# Designing a minibinder against a Veillonellaceae zinc-binding protein

The target is a zinc-binding protein from Veillonellaceae.

Target sequence: MEIGEEYERIKKLFDGVDDNQLALVDGAIAEAARLRVELDRLHEIVDKTGLVKIDPNNPLRQKELPVSRMLPKVRANYTNIIFKLAGILGRSVEDEDLGLDEYE

Starting binder: SLAKEIKAKFKEAAKLIKKIKRKAGELKVLMATGVDSEELQEEIDELLAEAENLKEDGFITEGEMKDLKARVAAANS

The two are predicted to dock like this:
């Protein structure tokens, strides 16, 4: 998956959002797209290598691979950005309806 | 007084509607990105149950309740 494709997919979730809010999130959307692609690449590596290198002569002896240290960090960064984006969209939707209260 | 209690209930209903809409917007992002949404979905279910109670008492209209359920359903799709 390409970063540009993921960026456009995430950006589409914000269709109809106020231009000021959209400008504030654009950098976060781009970063989320990069992290998603990076996370997918790390998962592909893990699918082939596993999380640890196992000694074939002693299966109880294991060595953590570099991808095992990177995966939780990338996942945490991705999750944090997604929660920020979720909060922004939630507030944007909530504020959209404030004008309707004025007409009642 | 009774009038104050009724006004407070309509205020409660308006705040609950806004909260559910906000949470549905948050859910939309979590569902689309694969981030764990279980806790948020449980919270939304509880808020919808509260809204059903206010609807039964006349403080949320049938149309408002239908809109809230549609927003949550769309976020899950």
């Amino acid at each position: 998956m390409e970063i540009g494709e993921e960026y456009e997919r995430i950006k589409k979730l914000f269709d109809g959002v106020d231009d000021n809010q959209l400008a504030l999130v654009d950098g976060a959307i781009a970063e989320a797209a990069r992290l998603r692609v990076e996370l997918d690449r790390l998962h592909e590596i893990v699918d082939k290598t596993g999380l640890v290198k196992i000694d074939p002569n002693n299966p109880l002896r294991q060595k953590e691979l570099p991808v095992s240290r990177m995966l939780p960090k990338v996942r945490a960064n991705y999750t944090n950005i997604i929660f920020k984006l979720a909060g922004i969209l939630g507030r944007s939707v909530e504020d959209e309806d404030l004008g309707l209260d004025e007409y009642e | 007084s009774l009038a104050k209690e009724i006004k407070a209930k309509f205020k409660e209903a308006a705040k609950l509607i806004k909260k559910i809409k906000r949470k549905a917007g948050e859910l939309k992002v979590l569902m689309a990105t694969g981030v764990d949404s279980e806790e948020l979905q449980e919270e939304i279910d509880e808020l919808l149950a509260e809204a059903e109670n206010l609807k039964e008492d006349g403080f949320i209209t049938e149309g408002e309740m239908k809109d809230l359920k549609a927003r949550v359903a769309a976020a899950n799709s």

All structures and binding outcomes here are computed predictions, and none comes from an experiment.

## Trial 1

Q: What happens when the binder takes the swaps K21->Q in helix 1 and E64->I in helix 3?

A: Predicted affinity rises, and this becomes the working design. Position 21 trades a salt bridge with target D97 for a hydrogen bond to the target's E94 backbone and packing against E94 and L98. Unlike the glutamate, I64 settles against target L98 and Y103, while binder F10, A14 and I17 gain contacts nearby. Either swap could be responsible.

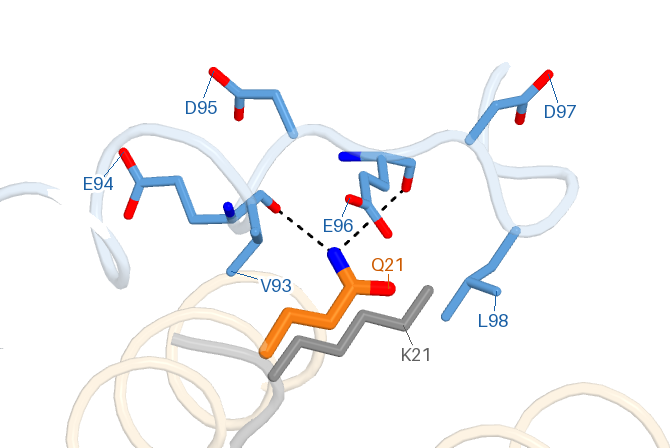
K21->Q beside target E94, D97 and L98, with the old side chain gray, the new one orange and the target's residues blue. Each close-up shows one of several predicted models, with close polar atoms joined by dashes; the text counts only contacts that most of the models share.

## Trial 2

Q: How does E26->I in helix 1 compare with the working design?

A: Predicted binding is weaker, so the swap is dropped. Both side chains touch target A86, but binder V29 loses target L85. The branched isoleucine may disturb neighbouring packing without finding a new partner.

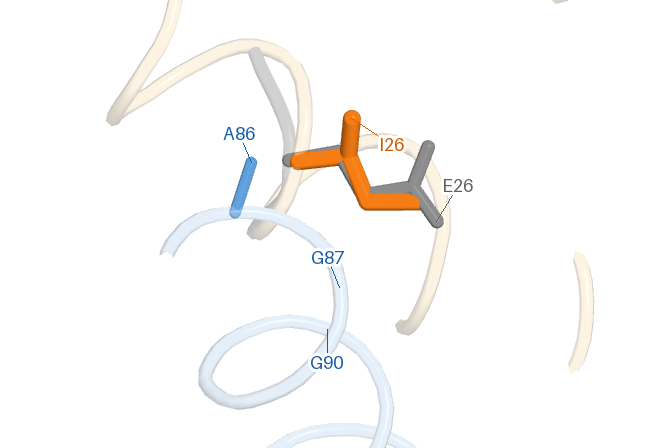
E26->I near target A86, G87 and G90.

## Trial 3

Q: What does V35->Q do in the loop after helix 1?

A: The modelled interface deteriorates, and V35 stays. Valine touches target Y78, I82 and F83, whereas glutamine keeps only I82. Binder T33 also loses its hydrogen bond to target Y78. This hydrophobic patch probably suits a nonpolar partner.

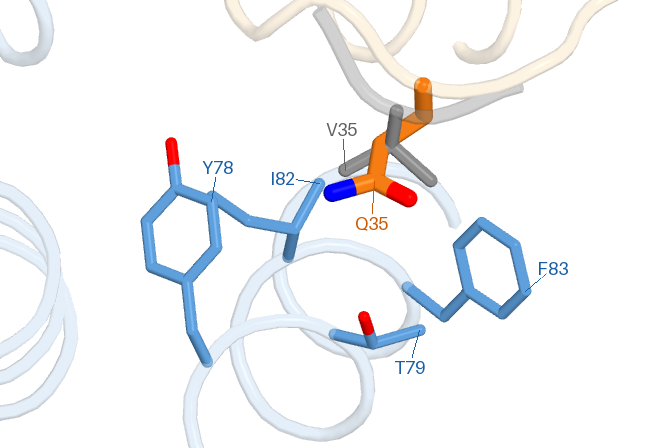
V35->Q with target Y78, I82 and F83.

## Trial 4

Q: What follows from pairing K18->N with V29->L in helix 1?

A: Predicted affinity falls sharply, and neither is kept. N18 lacks the lysine's salt bridge to target D95. The larger L29 reaches target F14 and I82 but leaves L89, and binder Q21 and K28 lose hydrogen bonds to the target backbone. Lost charge, added bulk or both could be to blame.

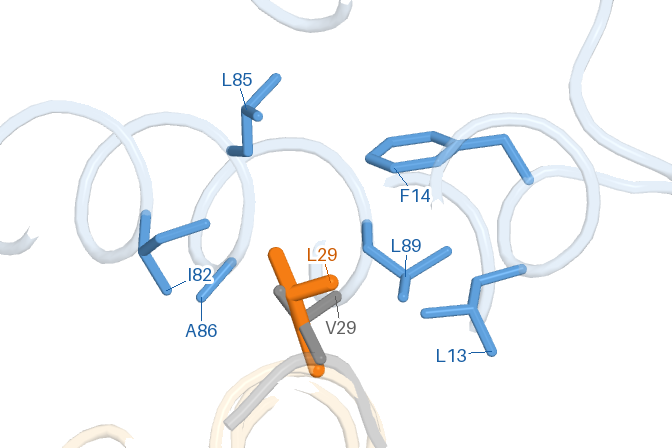
V29->L among target F14, I82, L85, A86 and L89.

## Trial 5

Q: How does T33->S, late in helix 1, fare?

A: Predicted binding is essentially unchanged, and the working design keeps T33. Serine preserves both the backbone hydrogen bond to target Y78 and the contact with target I82, suggesting that threonine's methyl group adds little.

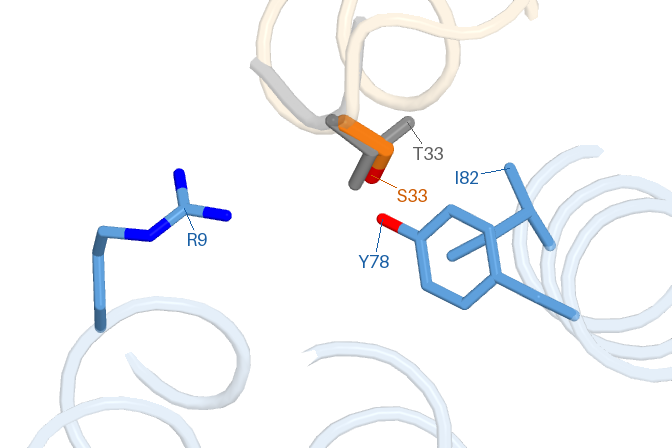
T33->S beside target R9, Y78 and I82.

## Trial 6

Q: And T33->I at the same position?

A: This swap is predicted to weaken binding greatly and is discarded. No reliable bound arrangement emerges, so new contacts cannot be read. Isoleucine may be too large or too nonpolar for threonine's place beside target Y78 and I82.

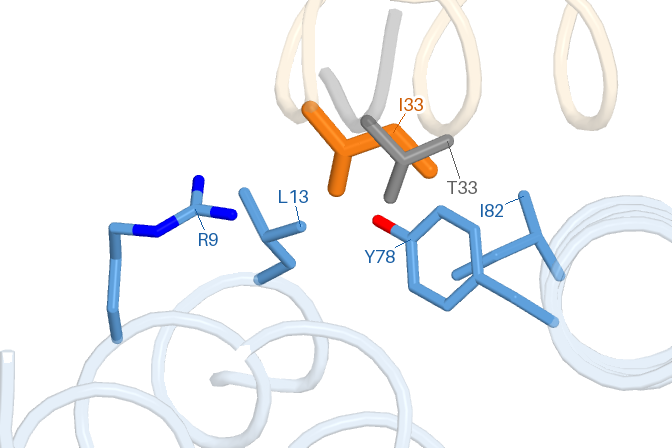
T33->I with target R9, L13, Y78 and I82.

## Trial 7

Q: What comes of A13->L in helix 1 with D67->N in helix 3?

A: Predicted affinity holds about level, and neither swap is adopted. Binder positions 13 and 14 lose touch with target Y103, while N67 meets target L98 as the aspartate does. Those lost contacts and the charge seem dispensable, unless opposing effects cancel.

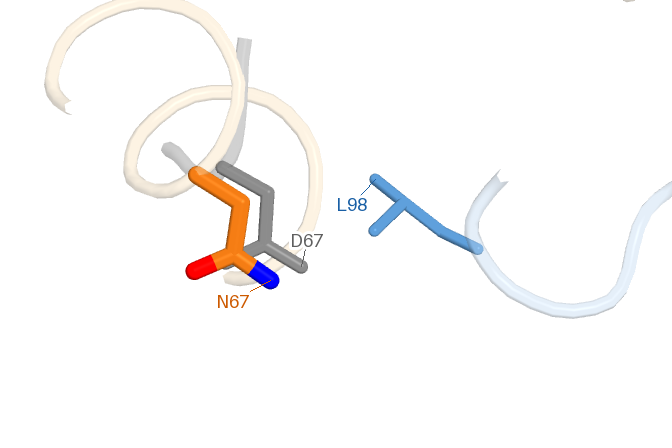
D67->N next to target L98.

## Trial 8

Q: What if I64->E restores the starting residue in helix 3?

A: The modelled interface deteriorates markedly, so I64 remains. Glutamate gives up target L98 and Y103, the binder shifts, and its F10, A14 and I17 lose the contacts gained in trial 1. With Q21 still present, this isolates position 64, whose isoleucine appears to hold together a hydrophobic cluster around the target's tail.

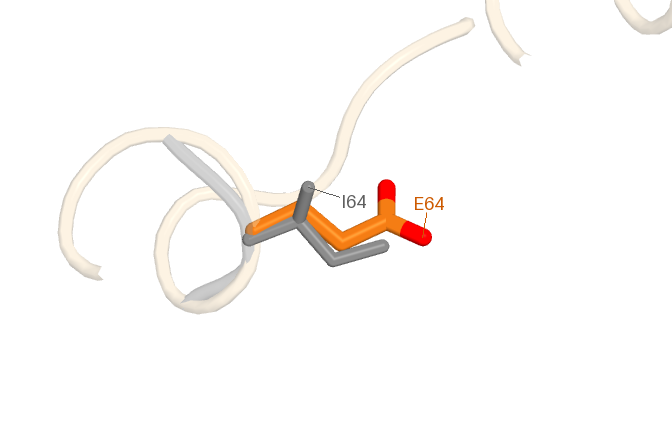
I64->E, with the old binder laid onto the new pose and no target residue close enough to draw.

## Trial 9

Q: How does helix 1 respond to R22->K plus V29->A?

A: Predicted binding is far weaker, and both are set aside. In the working design, R22 forms a salt bridge with target E94, and V29 nestles against target L85, A86 and L89. The variant cannot be placed with confidence, and this trial cannot apportion the loss.

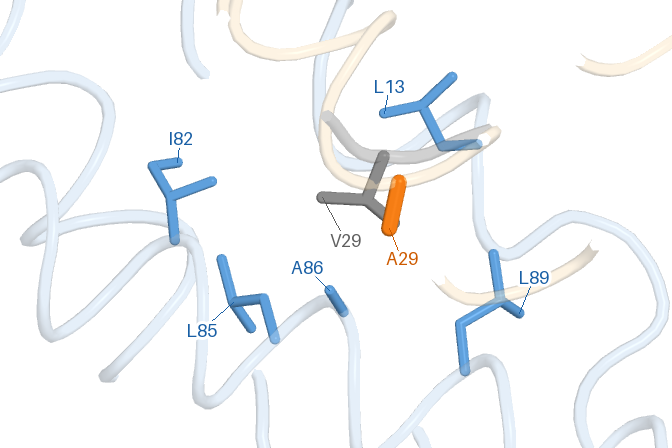
V29->A laid onto the earlier design's pose, near target L85, A86 and L89.

## Trial 10

Q: What about R22->K with R71->A in helix 3?

A: Predicted affinity falls steeply, so both arginines stay. K22 still touches target G90 and E94 but forms no salt bridge, and A71 loses the bridge to target E96. Binder K18 also loses its bridge to target D95. Reduced charge pairing along this acidic stretch is a likely cause, though neither swap is isolated.

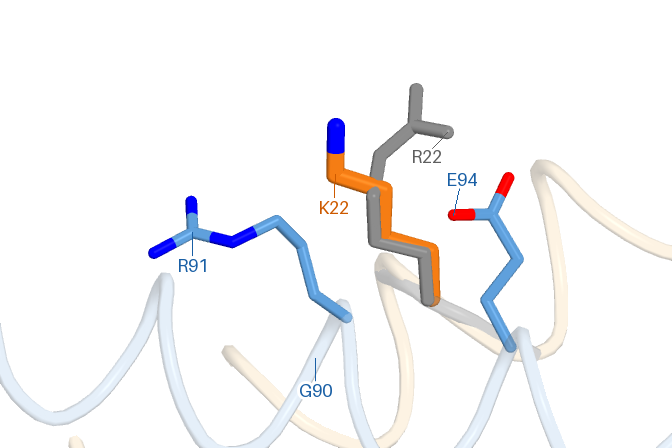
R22->K beside target G90, R91 and E94.

## Trial 11

Q: What does V29->A do alone?

A: It is predicted to weaken binding severely and is not kept. The binder again has no dependable placement, so this swap alone could account for trial 9. Alanine is probably too small to fill valine's space among target L85, A86 and L89.

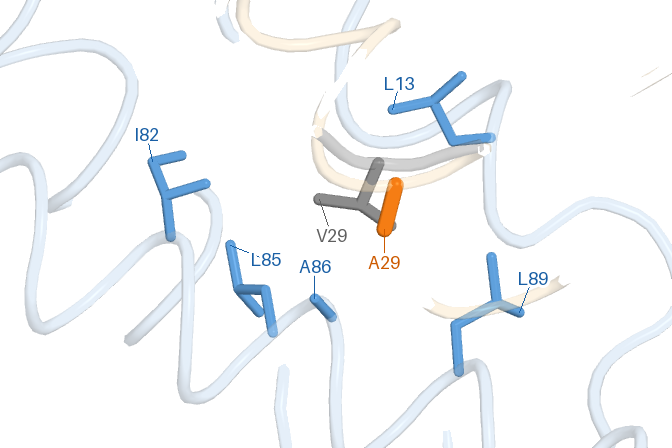
V29->A overlaid on the earlier design's pose, with target L13, I82, L85, A86 and L89.

## Trial 12

Q: Where does T33->Q in helix 1 lead?

A: Predicted binding is much weaker, and T33 stays. The variant's position is too uncertain to show contacts. Since polar glutamine and nonpolar isoleucine both fare badly while serine is tolerated, size seems to be the constraint beside target Y78 and I82.

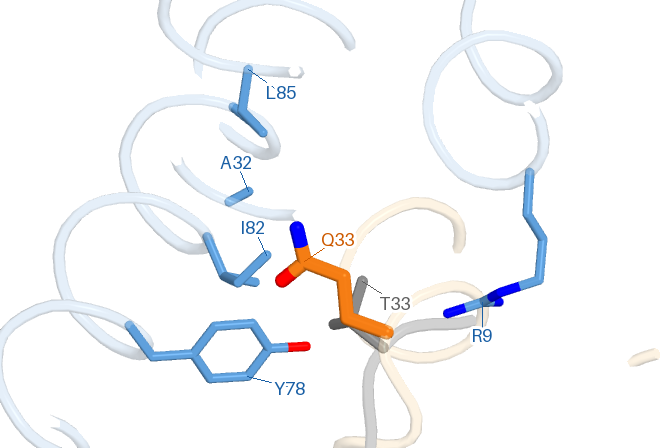
T33->Q laid onto the earlier design's pose, near target R9, Y78 and I82.

## Trial 13

Q: What is the effect of R22->H in helix 1?

A: The modelled interface deteriorates substantially, and the swap is dropped. Histidine hydrogen-bonds to the backbone of target G90 and R91, but the salt bridge to target E94 disappears, as does the one from binder K18 to target D95. Shorter and mostly neutral, histidine apparently cannot replace arginine's reach and charge.

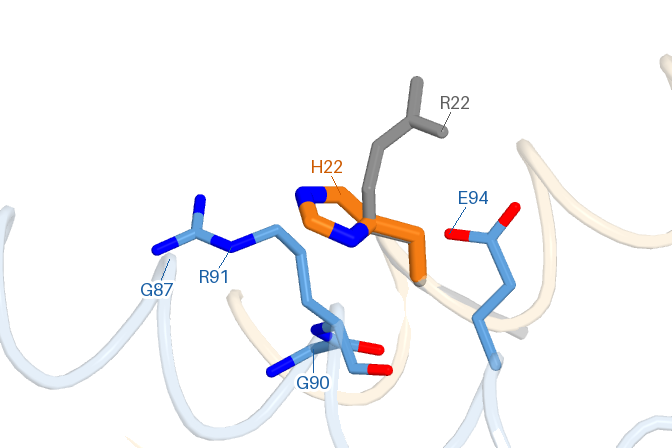
R22->H with target G90, R91 and E94.

## Trial 14

Q: How do E26->I and T33->V behave together in helix 1?

A: Predicted affinity falls a long way, and neither is retained. No trustworthy complex shows what becomes of the contacts with target A86, Y78 and I82. E26->I alone costs less, hinting that T33->V adds harm. Valine is about threonine's size, so the hydroxyl may matter too.

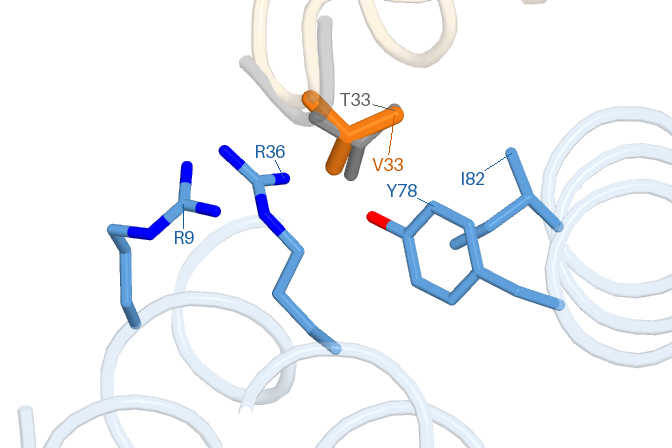
T33->V near target R9, R36, Y78 and I82.

## Trial 15

Q: What happens when A14->L and G25->F enlarge two helix 1 residues?

A: The pair is predicted to weaken binding considerably and is discarded. L14 adds target L100 to its contact with Y103. Where glycine only grazes target L89, G90 and V93, F25 presses against them and target F14. However, binder K18 loses its salt bridge and Q21 its hold on target E94. The added bulk may push these polar partners apart.

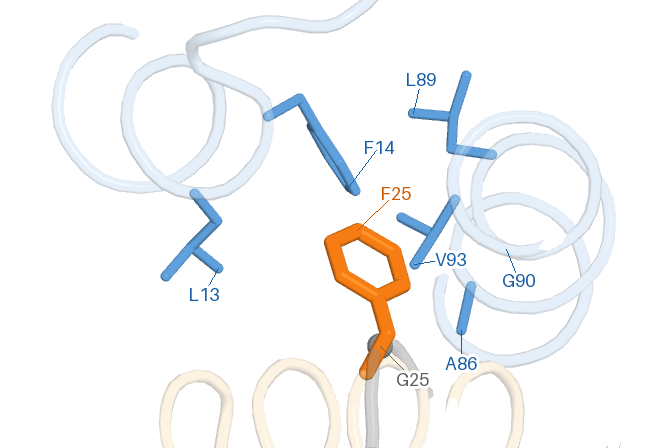
G25->F among target F14, L89, G90 and V93.

## Trial 16

Q: What does F10->R do early in helix 1?

A: Predicted binding is stronger, and the swap joins the working design. Phenylalanine rests against target Y103, whereas arginine only brushes E102 and Y103. Binder R22 gains target R91, and binder K18 loses target L100. These contacts do not clearly explain the gain, though a positive charge may suit the target's acidic tail.

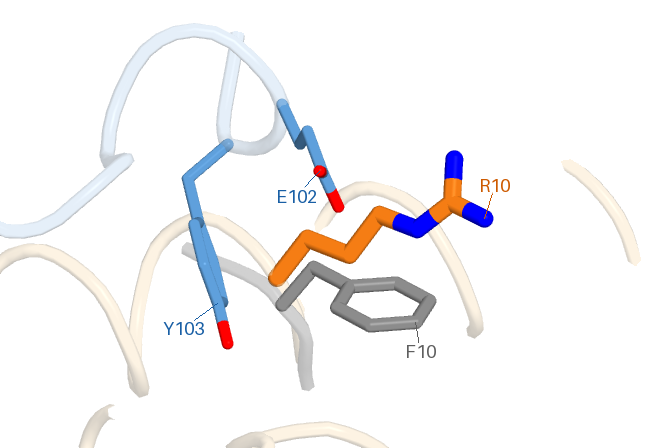
F10->R beside target E102 and Y103.

## What this target wants from a binder

The best design carries F10->R, K21->Q and E64->I, and its predicted binding is far stronger than the starting binder's.

Final binder: SLAKEIKAKRKEAAKLIKKIQRKAGELKVLMATGVDSEELQEEIDELLAEAENLKEDGFITEGIMKDLKARVAAANS

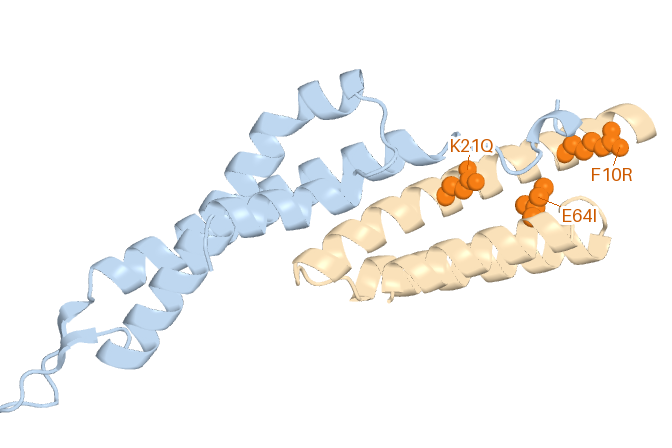
The final complex, with the target pale blue, the binder pale orange and side chains changed from the start as orange spheres.

Against the target's helical surface from Y78 to L89, the predictions favor closely fitting binder residues: valine at 29, a nonpolar residue such as valine at 35, and a small, hydroxyl-bearing threonine or serine at 33. Along the target's tail, they favor a hydrophobic I64, which joins binder A14, I17 and L68 in covering target L98, L100 and Y103.

They also favor positive charge near the target's acidic residues. Binder R22, K18 and R71 pair with target E94, D95 and E96 respectively, R10 lies near target E102, and Q21 hydrogen-bonds to the target backbone. The individual contributions of K18, Q21 and R71 are not isolated.

The predictions argue against alanine at binder position 29, larger residues at 33, glutamine at 35, glutamate at 64, isoleucine at 26 and histidine at 22. They also disfavor combinations that add packing at the expense of the polar network around target E94 and D95.